User: The target is a DUF2383 domain-containing protein from Planctomycetaceae.

Target sequence: MTEQTKTPSKAEQEALESVIKKANSGDQRALGKLRIFLDQQPQIWNEVGNIAKIAEKAWITLIAKGNTLAQEALKKKLAALNQEILGDSNHIFDQMLADVIRATWLEMHYLMSVDADATNRTAGQSTLMMKRLESAQRRHLLAIKQYCQIKKLLSGENQQSDLKILKHRQDSA

Starting binder: MKDLEKVDGIDTEELRKDVEDYIKEIEEFSKDSSPEVRIVFKIQGDLHMSFVKILEKIKKELRK

Here is the predicted structure of the unmutated complex.
């Protein structure tokens, strides 16, 4: 589960929750302030976007090596994952968060492949691989959780719709 | 919960520490790997650190 999370200062946690609540309730000043700040930081977006593009290309090359069919299959999987994450959103911050989710998925996929193909390992190597895989899985899930939390902060209304959809599906089981 | 301050609800210090620990883990994991693998994990660590820096900047701006 998620949650709660950390035990950062109560003031820190409450301040973010207040901004989220204001944005969720339609407080245009809080939402506008966040959007203006993000729009005024193009160099941050460019730096992360560039790193994410380099990372994704490097992961694809590492996983598929020179196999062109495998590269294209992997690109299709990433596009499908991207569509599931973003849907119709074109907001640049959502794109950056999706980049992090795709990068963590690629690391996890790589480690699963290496683990599945392992033909020779000591007990220490097996333990290290399990720790790496667990860490990669945890980071992938954390990236998804952070995406959902930050998306609510920036949009406010989309999360309410998602909660209603989930509740409806539970009831109709 | 109190509505206060501006905006320090994300514990970026904890997240930074977690990313720093992750970077050490992947350096150790990839130490005996090919240069190609080591470079990819380094880029991955840089991506995570860039994400931490963005969250730190957002937190600082929301405190205004």

Model: Every structure and binding effect discussed here comes from computational prediction, not measurement.

User: If the binder carries F29→I, does its predicted binding get stronger?

Model: No, it is predicted to weaken sharply. Binder F29 rests against target L111, L128, M129 and R132, and with isoleucine no reliable complex emerges. A shorter, branched side chain probably cannot cover that patch as a flat ring does. The starting binder remains the template, the best design so far.

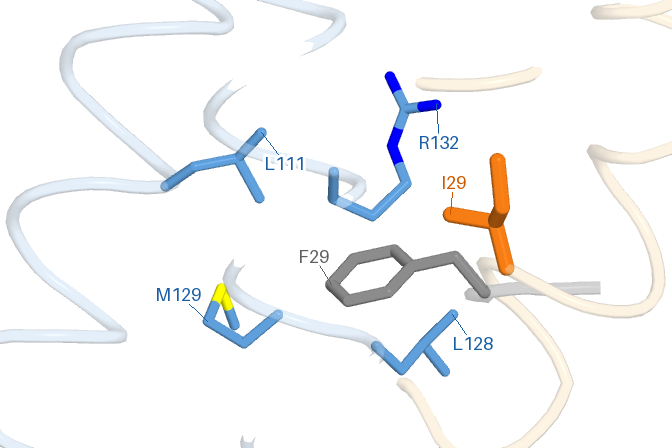
F29→I laid onto the earlier pose near target L111, L128, M129 and R132, with the old side chain gray, the new one orange and target residues blue. The close-ups each come from a single predicted structure, whose polar contacts are dashed; a bond that most other predictions lack is treated as absent in the text.

User: If I introduce Y22→E + V40→L + I43→A + I58→K, does binding go down?

Model: Yes, predicted binding drops steeply, with no dependable pose. In the template, Y22 hydrogen-bonds to target E107, while V40, I43 and I58 meet nonpolar target residues including W59, A55 and F93. Reshaping or charging those contacts could hurt, but no single swap can be blamed.

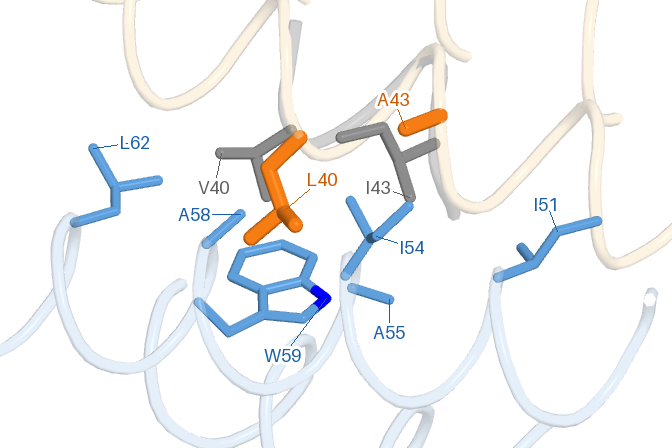
V40→L + I43→A laid onto the earlier pose near target I54, A55, W59 and L62.

User: Is the interaction likely to be reinforced by E5→I?

Model: No, it is likely undermined. Binder E5, in the first helix, has no stable contact, and isoleucine only grazes target L153. Binder E25 also loses its hydrogen bond to target S135, though the contacts offer no clear cause.

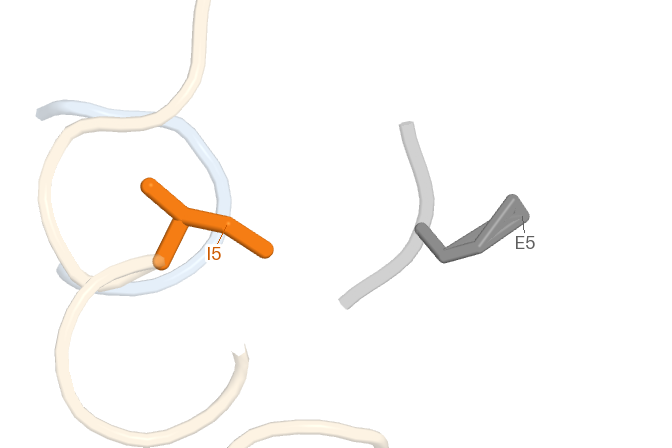
E5→I, with the old binder laid onto the new pose and no target residue close enough to draw.

User: Does the I43→T variant gain or lose affinity compared with the template?

Model: It gains predicted affinity and becomes the template. Threonine, in the third helix, touches target I54 and A55 just as isoleucine does. The pose shifts and binder E25 loses its bond to target S135, so the contacts do not explain the gain.

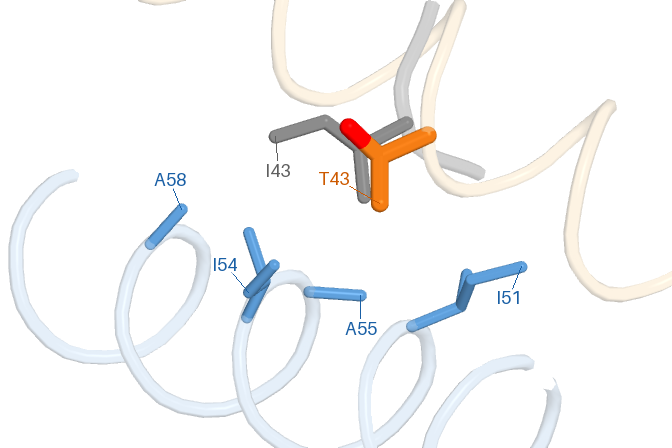
I43→T beside target I51, I54, A55 and A58.

User: What is the expected effect of L4→N + K6→N + V19→A + Y22→W?

Model: It is expected to diminish binding greatly. Tryptophan keeps the tyrosine's contact with target R139 but loses its hydrogen bond to E107. N4 gives up a contact with target A30, while positions 6 and 19 stay out of contact. The pose shifts and binder D18 loses its salt bridge to R139, so weakened polar anchoring may contribute.

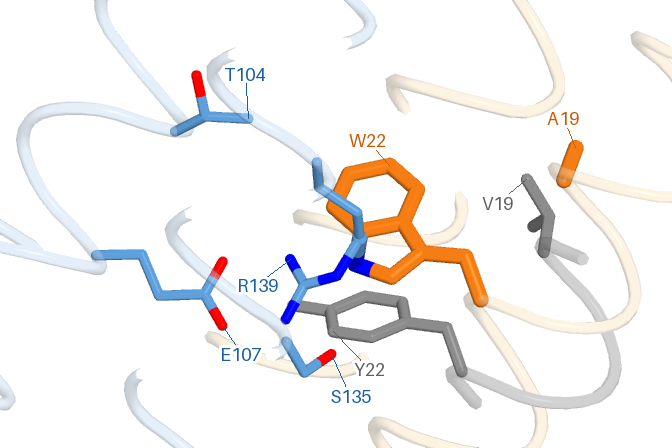
Y22→W + V19→A with target T104, E107, S135 and R139.

User: Is F29→I predicted to bind more strongly now that the template has T43?

Model: No, it appears to bind far more weakly. The ring here lies against target L111, L128 and R132, and isoleucine again leaves no credible complex, supporting a need for the ring's shape.

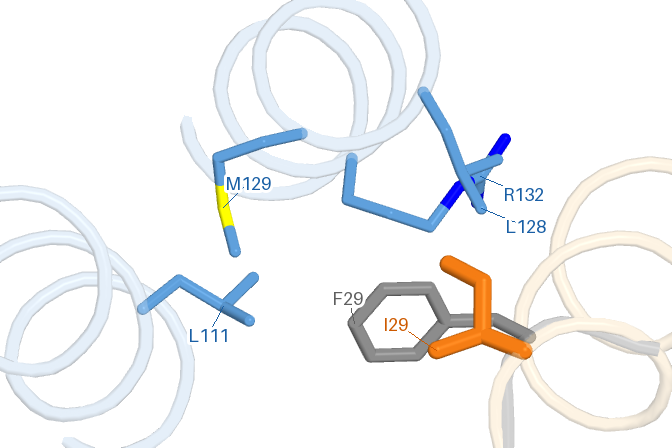
F29→I laid onto the earlier pose near target L111, L128, M129 and R132.

User: If the binder carries K6→V + Y22→D + E61→I, does binding get stronger?

Model: Yes, it is predicted to strengthen, and this becomes the template. D22 trades the tyrosine's bond to target E107 for salt bridges with R132 and R139, placing negative charge between positive side chains. V6 newly reaches target Q149 and L153, and I61 extends a contact with target F37 to K33 and L34. This design alone cannot divide the credit.

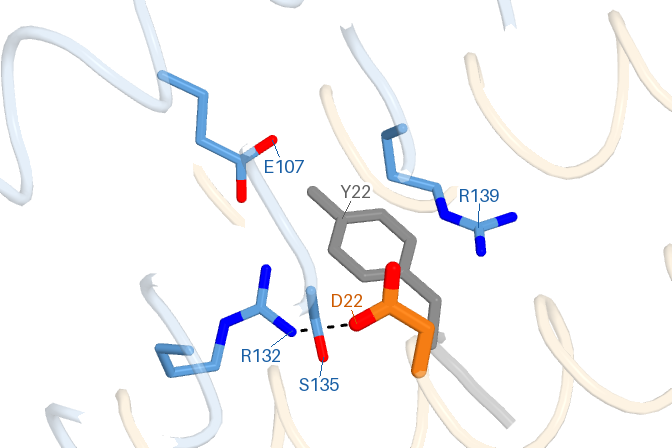
Y22→D among target E107, R132, S135 and R139.

User: If I introduce D3→N, does binding go down?

Model: Yes, it drops in the prediction. Binder D3 only brushes target L153, whereas asparagine settles against both L153 and D27. Those closer contacts do not account for the loss.

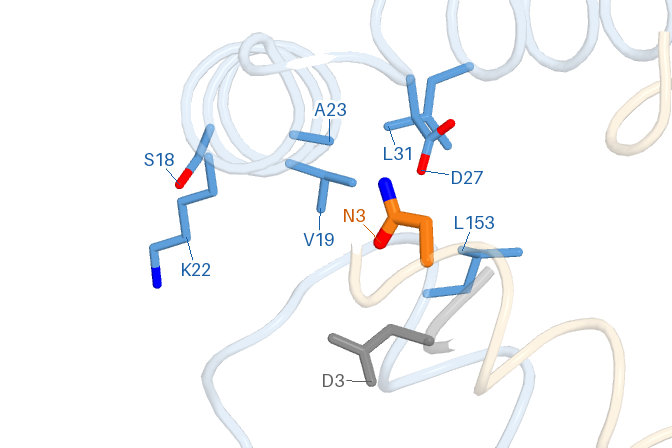
D3→N near target K22, D27 and L153.

User: Is the interaction likely to be reinforced by M1→N + E25→I + E28→Y + I61→M?

Model: No, it is likely badly undermined, and the binder finds no convincing placement. In the template, M1 touches target D27, E28 skims L128, and I61 meets K33, L34 and F37. Binder E25 forms a salt bridge with target R132 and a hydrogen bond with S135, which isoleucine cannot supply, making that swap a plausible but unproven cause.

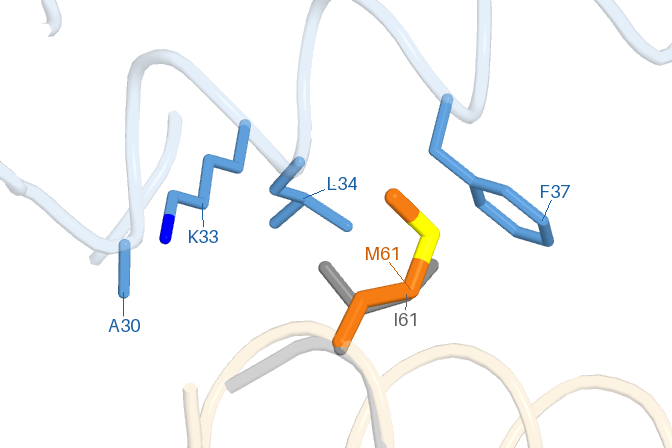
I61→M beside target A30, K33, L34 and F37.

User: Does D18→W + E25→H + V37→W + Q44→F gain or lose affinity?

Model: It loses much predicted affinity, with no trustworthy pose. The swaps remove the acids pairing binder D18 with target R138 and R139, and binder E25 with R132. Phenylalanine cannot reproduce Q44's hydrogen bonds to target W59, E107 and the A103 backbone, and tryptophan at 37 may crowd target L62.

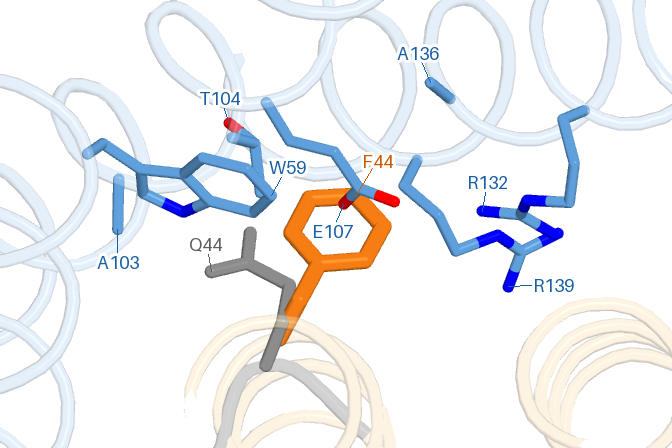
Q44→F laid onto the earlier pose near target W59, A103 and E107.

User: What is the expected effect of D22→Y?

Model: It is expected to diminish binding greatly. Tyrosine leans on target E107 and R139 but forfeits the salt bridges to R132 and R139. This lone reversal shows that aspartate matters in this template, probably through charge pairing. The earlier Y22→E also offers an acid, but its accompanying swaps obscure its effect.

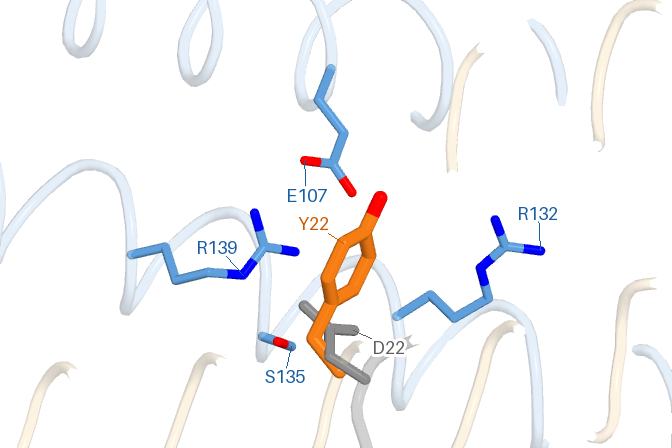
D22→Y among target E107, R132, S135 and R139.

User: Is F29→Y + T43→N + L55→K predicted to bind more strongly?

Model: No, it appears far weaker, with no reliable arrangement. Tyrosine adds a hydroxyl at the largely oily patch of target L111, L128 and M129. Asparagine alters the contact with target A55, and lysine puts a charge where leucine meets target Q146. Any of these might be responsible.

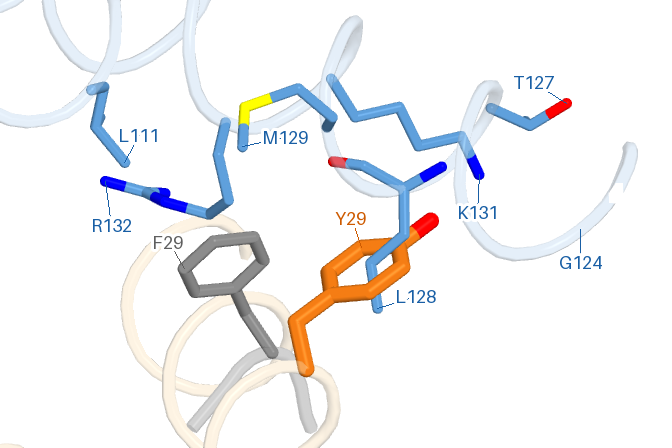
F29→Y laid onto the earlier pose near target L111, L128, M129 and R132.

User: If the binder carries D8→F + L15→P + S50→A + K57→I, does binding get stronger?

Model: No, it is predicted to weaken markedly. F8 finds target I144 and K145, and A50 meets target E47, but positions 15 and 57 lose their hold on target L142 and F37. Proline may disrupt the binder's second helix: the pose shifts, and salt bridges from that helix to target R132 and from binder D18 to R139 break.

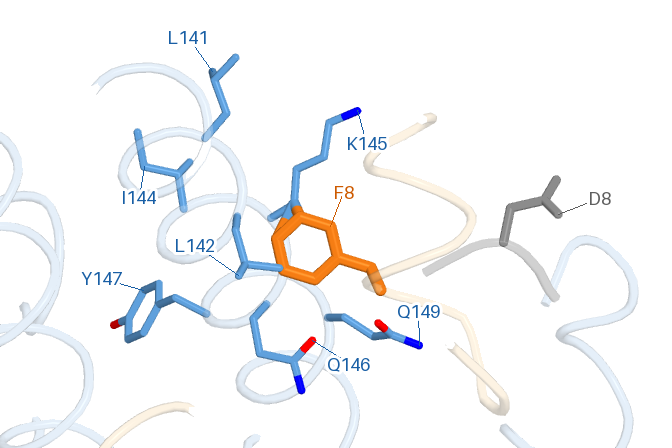
D8→F near target I144 and K145, with the old binder laid onto the new pose.

User: If I introduce M1→G + V40→A + S50→A + F51→Q, does binding go down?

Model: No, predicted binding goes up, making this the template. Q51 keeps the ring's contact with target V100, leaves L97 and A143, and hydrogen-bonds to the R139 backbone. A40 meets target W59 and Y110, having left A58 and L62; A50 rests on target I51; G1 lets go of target D27. The pose shifts, and binder E25 gains a salt bridge with target K131. Smaller side chains may permit a better fit, though no swap is isolated.

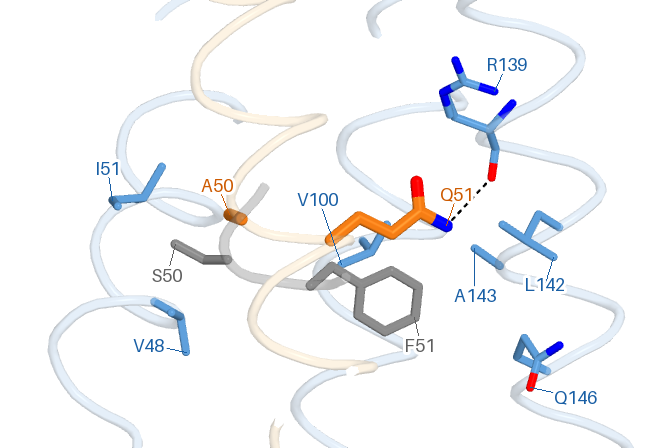
F51→Q + S50→A near target V48, I51, V100 and R139.

User: Is the interaction likely to be reinforced by K2→R + E25→R + Q51→E + L55→E?

Model: No, it is likely severely undermined. R25 replaces salt bridges to target K131 and R132 with probable repulsion from K131. E51 loses the bond to the target R139 backbone, where a charged glutamate cannot donate a hydrogen, although its own backbone bonds to target Q146. E55 has only a loose hold on Q146, and position 2 stays out of contact.

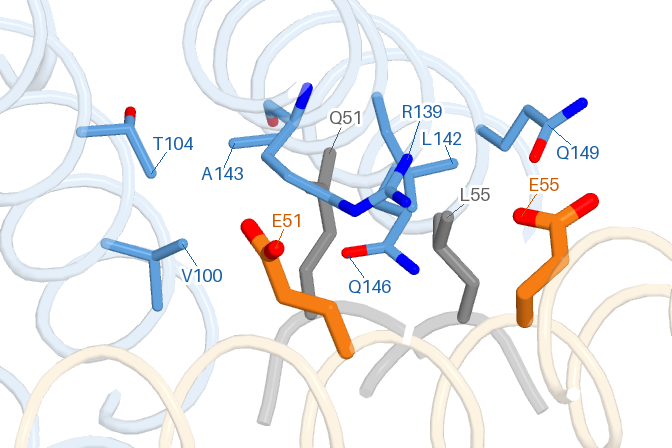
Q51→E + L55→E near target V100, R139 and Q146.

User: Does I10→F + D22→P + L47→A + K53→N gain or lose affinity?

Model: It loses a great deal of predicted affinity and adopts a different pose. Proline removes the salt bridges to target R132 and R139 and may kink the helix. A47 reaches only target I51 and A52, where leucine spans A52, A55, A103 and T104. N53 leaves target V48, and position 10 moves from target Q146 to Q149.

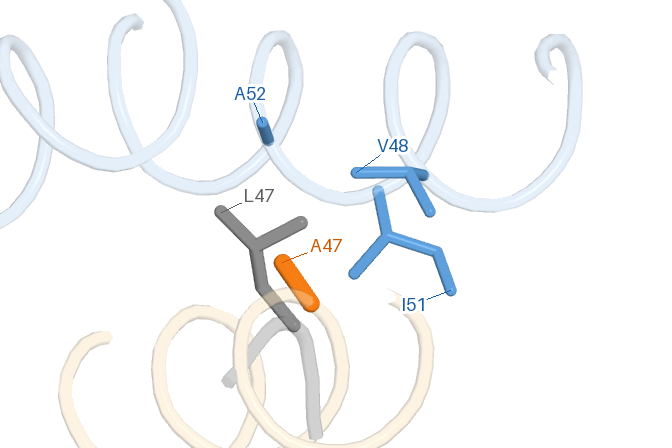
L47→A near target V48, I51 and A52, with the old binder laid onto the new pose.

User: What is the expected effect of F41→L + Q51→M + I58→Q + L62→A?

Model: It is expected to diminish binding greatly, leaving no dependable complex. Methionine cannot replace Q51's hydrogen bond to the target backbone. Leucine removes the ring lying against target M129 and R132, while Q58 and A62 probably thin the nonpolar cover over target F93.

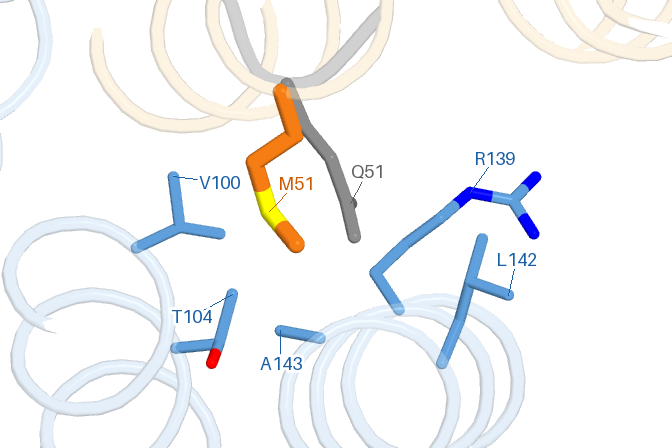
Q51→M laid onto the earlier pose near target V100 and R139.

User: Which design is best overall?

Model: The one carrying M1→G + K6→V + Y22→D + V40→A + I43→T + S50→A + F51→Q + E61→I. Its modelled interface is confident, and it is predicted to bind far better than the start.

Final binder: GKDLEVVDGIDTEELRKDVEDDIKEIEEFSKDSSPEVRIAFKTQGDLHMAQVKILEKIKKILRK

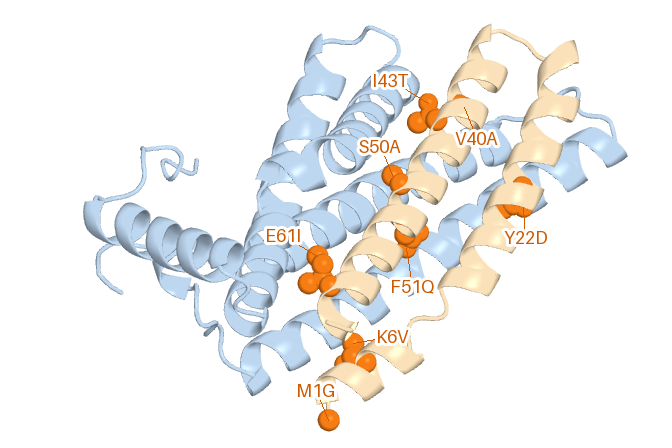
The final complex, with the target pale blue, the binder pale orange and side chains that differ from the start as orange spheres.

User: What does this target want from a binder?

Model: On the binder's second helix, the predictions favor acids at 22 and 25, facing target K131, R132 and R139, and phenylalanine at 29 against target L128. On the third, they favor compact A40 and T43 near target W59, hydrogen-bonding Q44 and H48 at target E107, and Q51 at the R139 backbone. Nonpolar L47 covers target A52 and A55, while I58, I61 and L62 gather around target F93.

Single swaps directly support D22, F29, T43 and the peripheral acids at 3 and 5; the rest relies on grouped swaps or modelled contacts. The predictions disfavor tyrosine in place of D22 and isoleucine at 29 and, less certainly, positive charge at 25, prolines in the second helix, and smaller or more polar replacements for the third helix's large nonpolar anchors at 47, 58 and 62.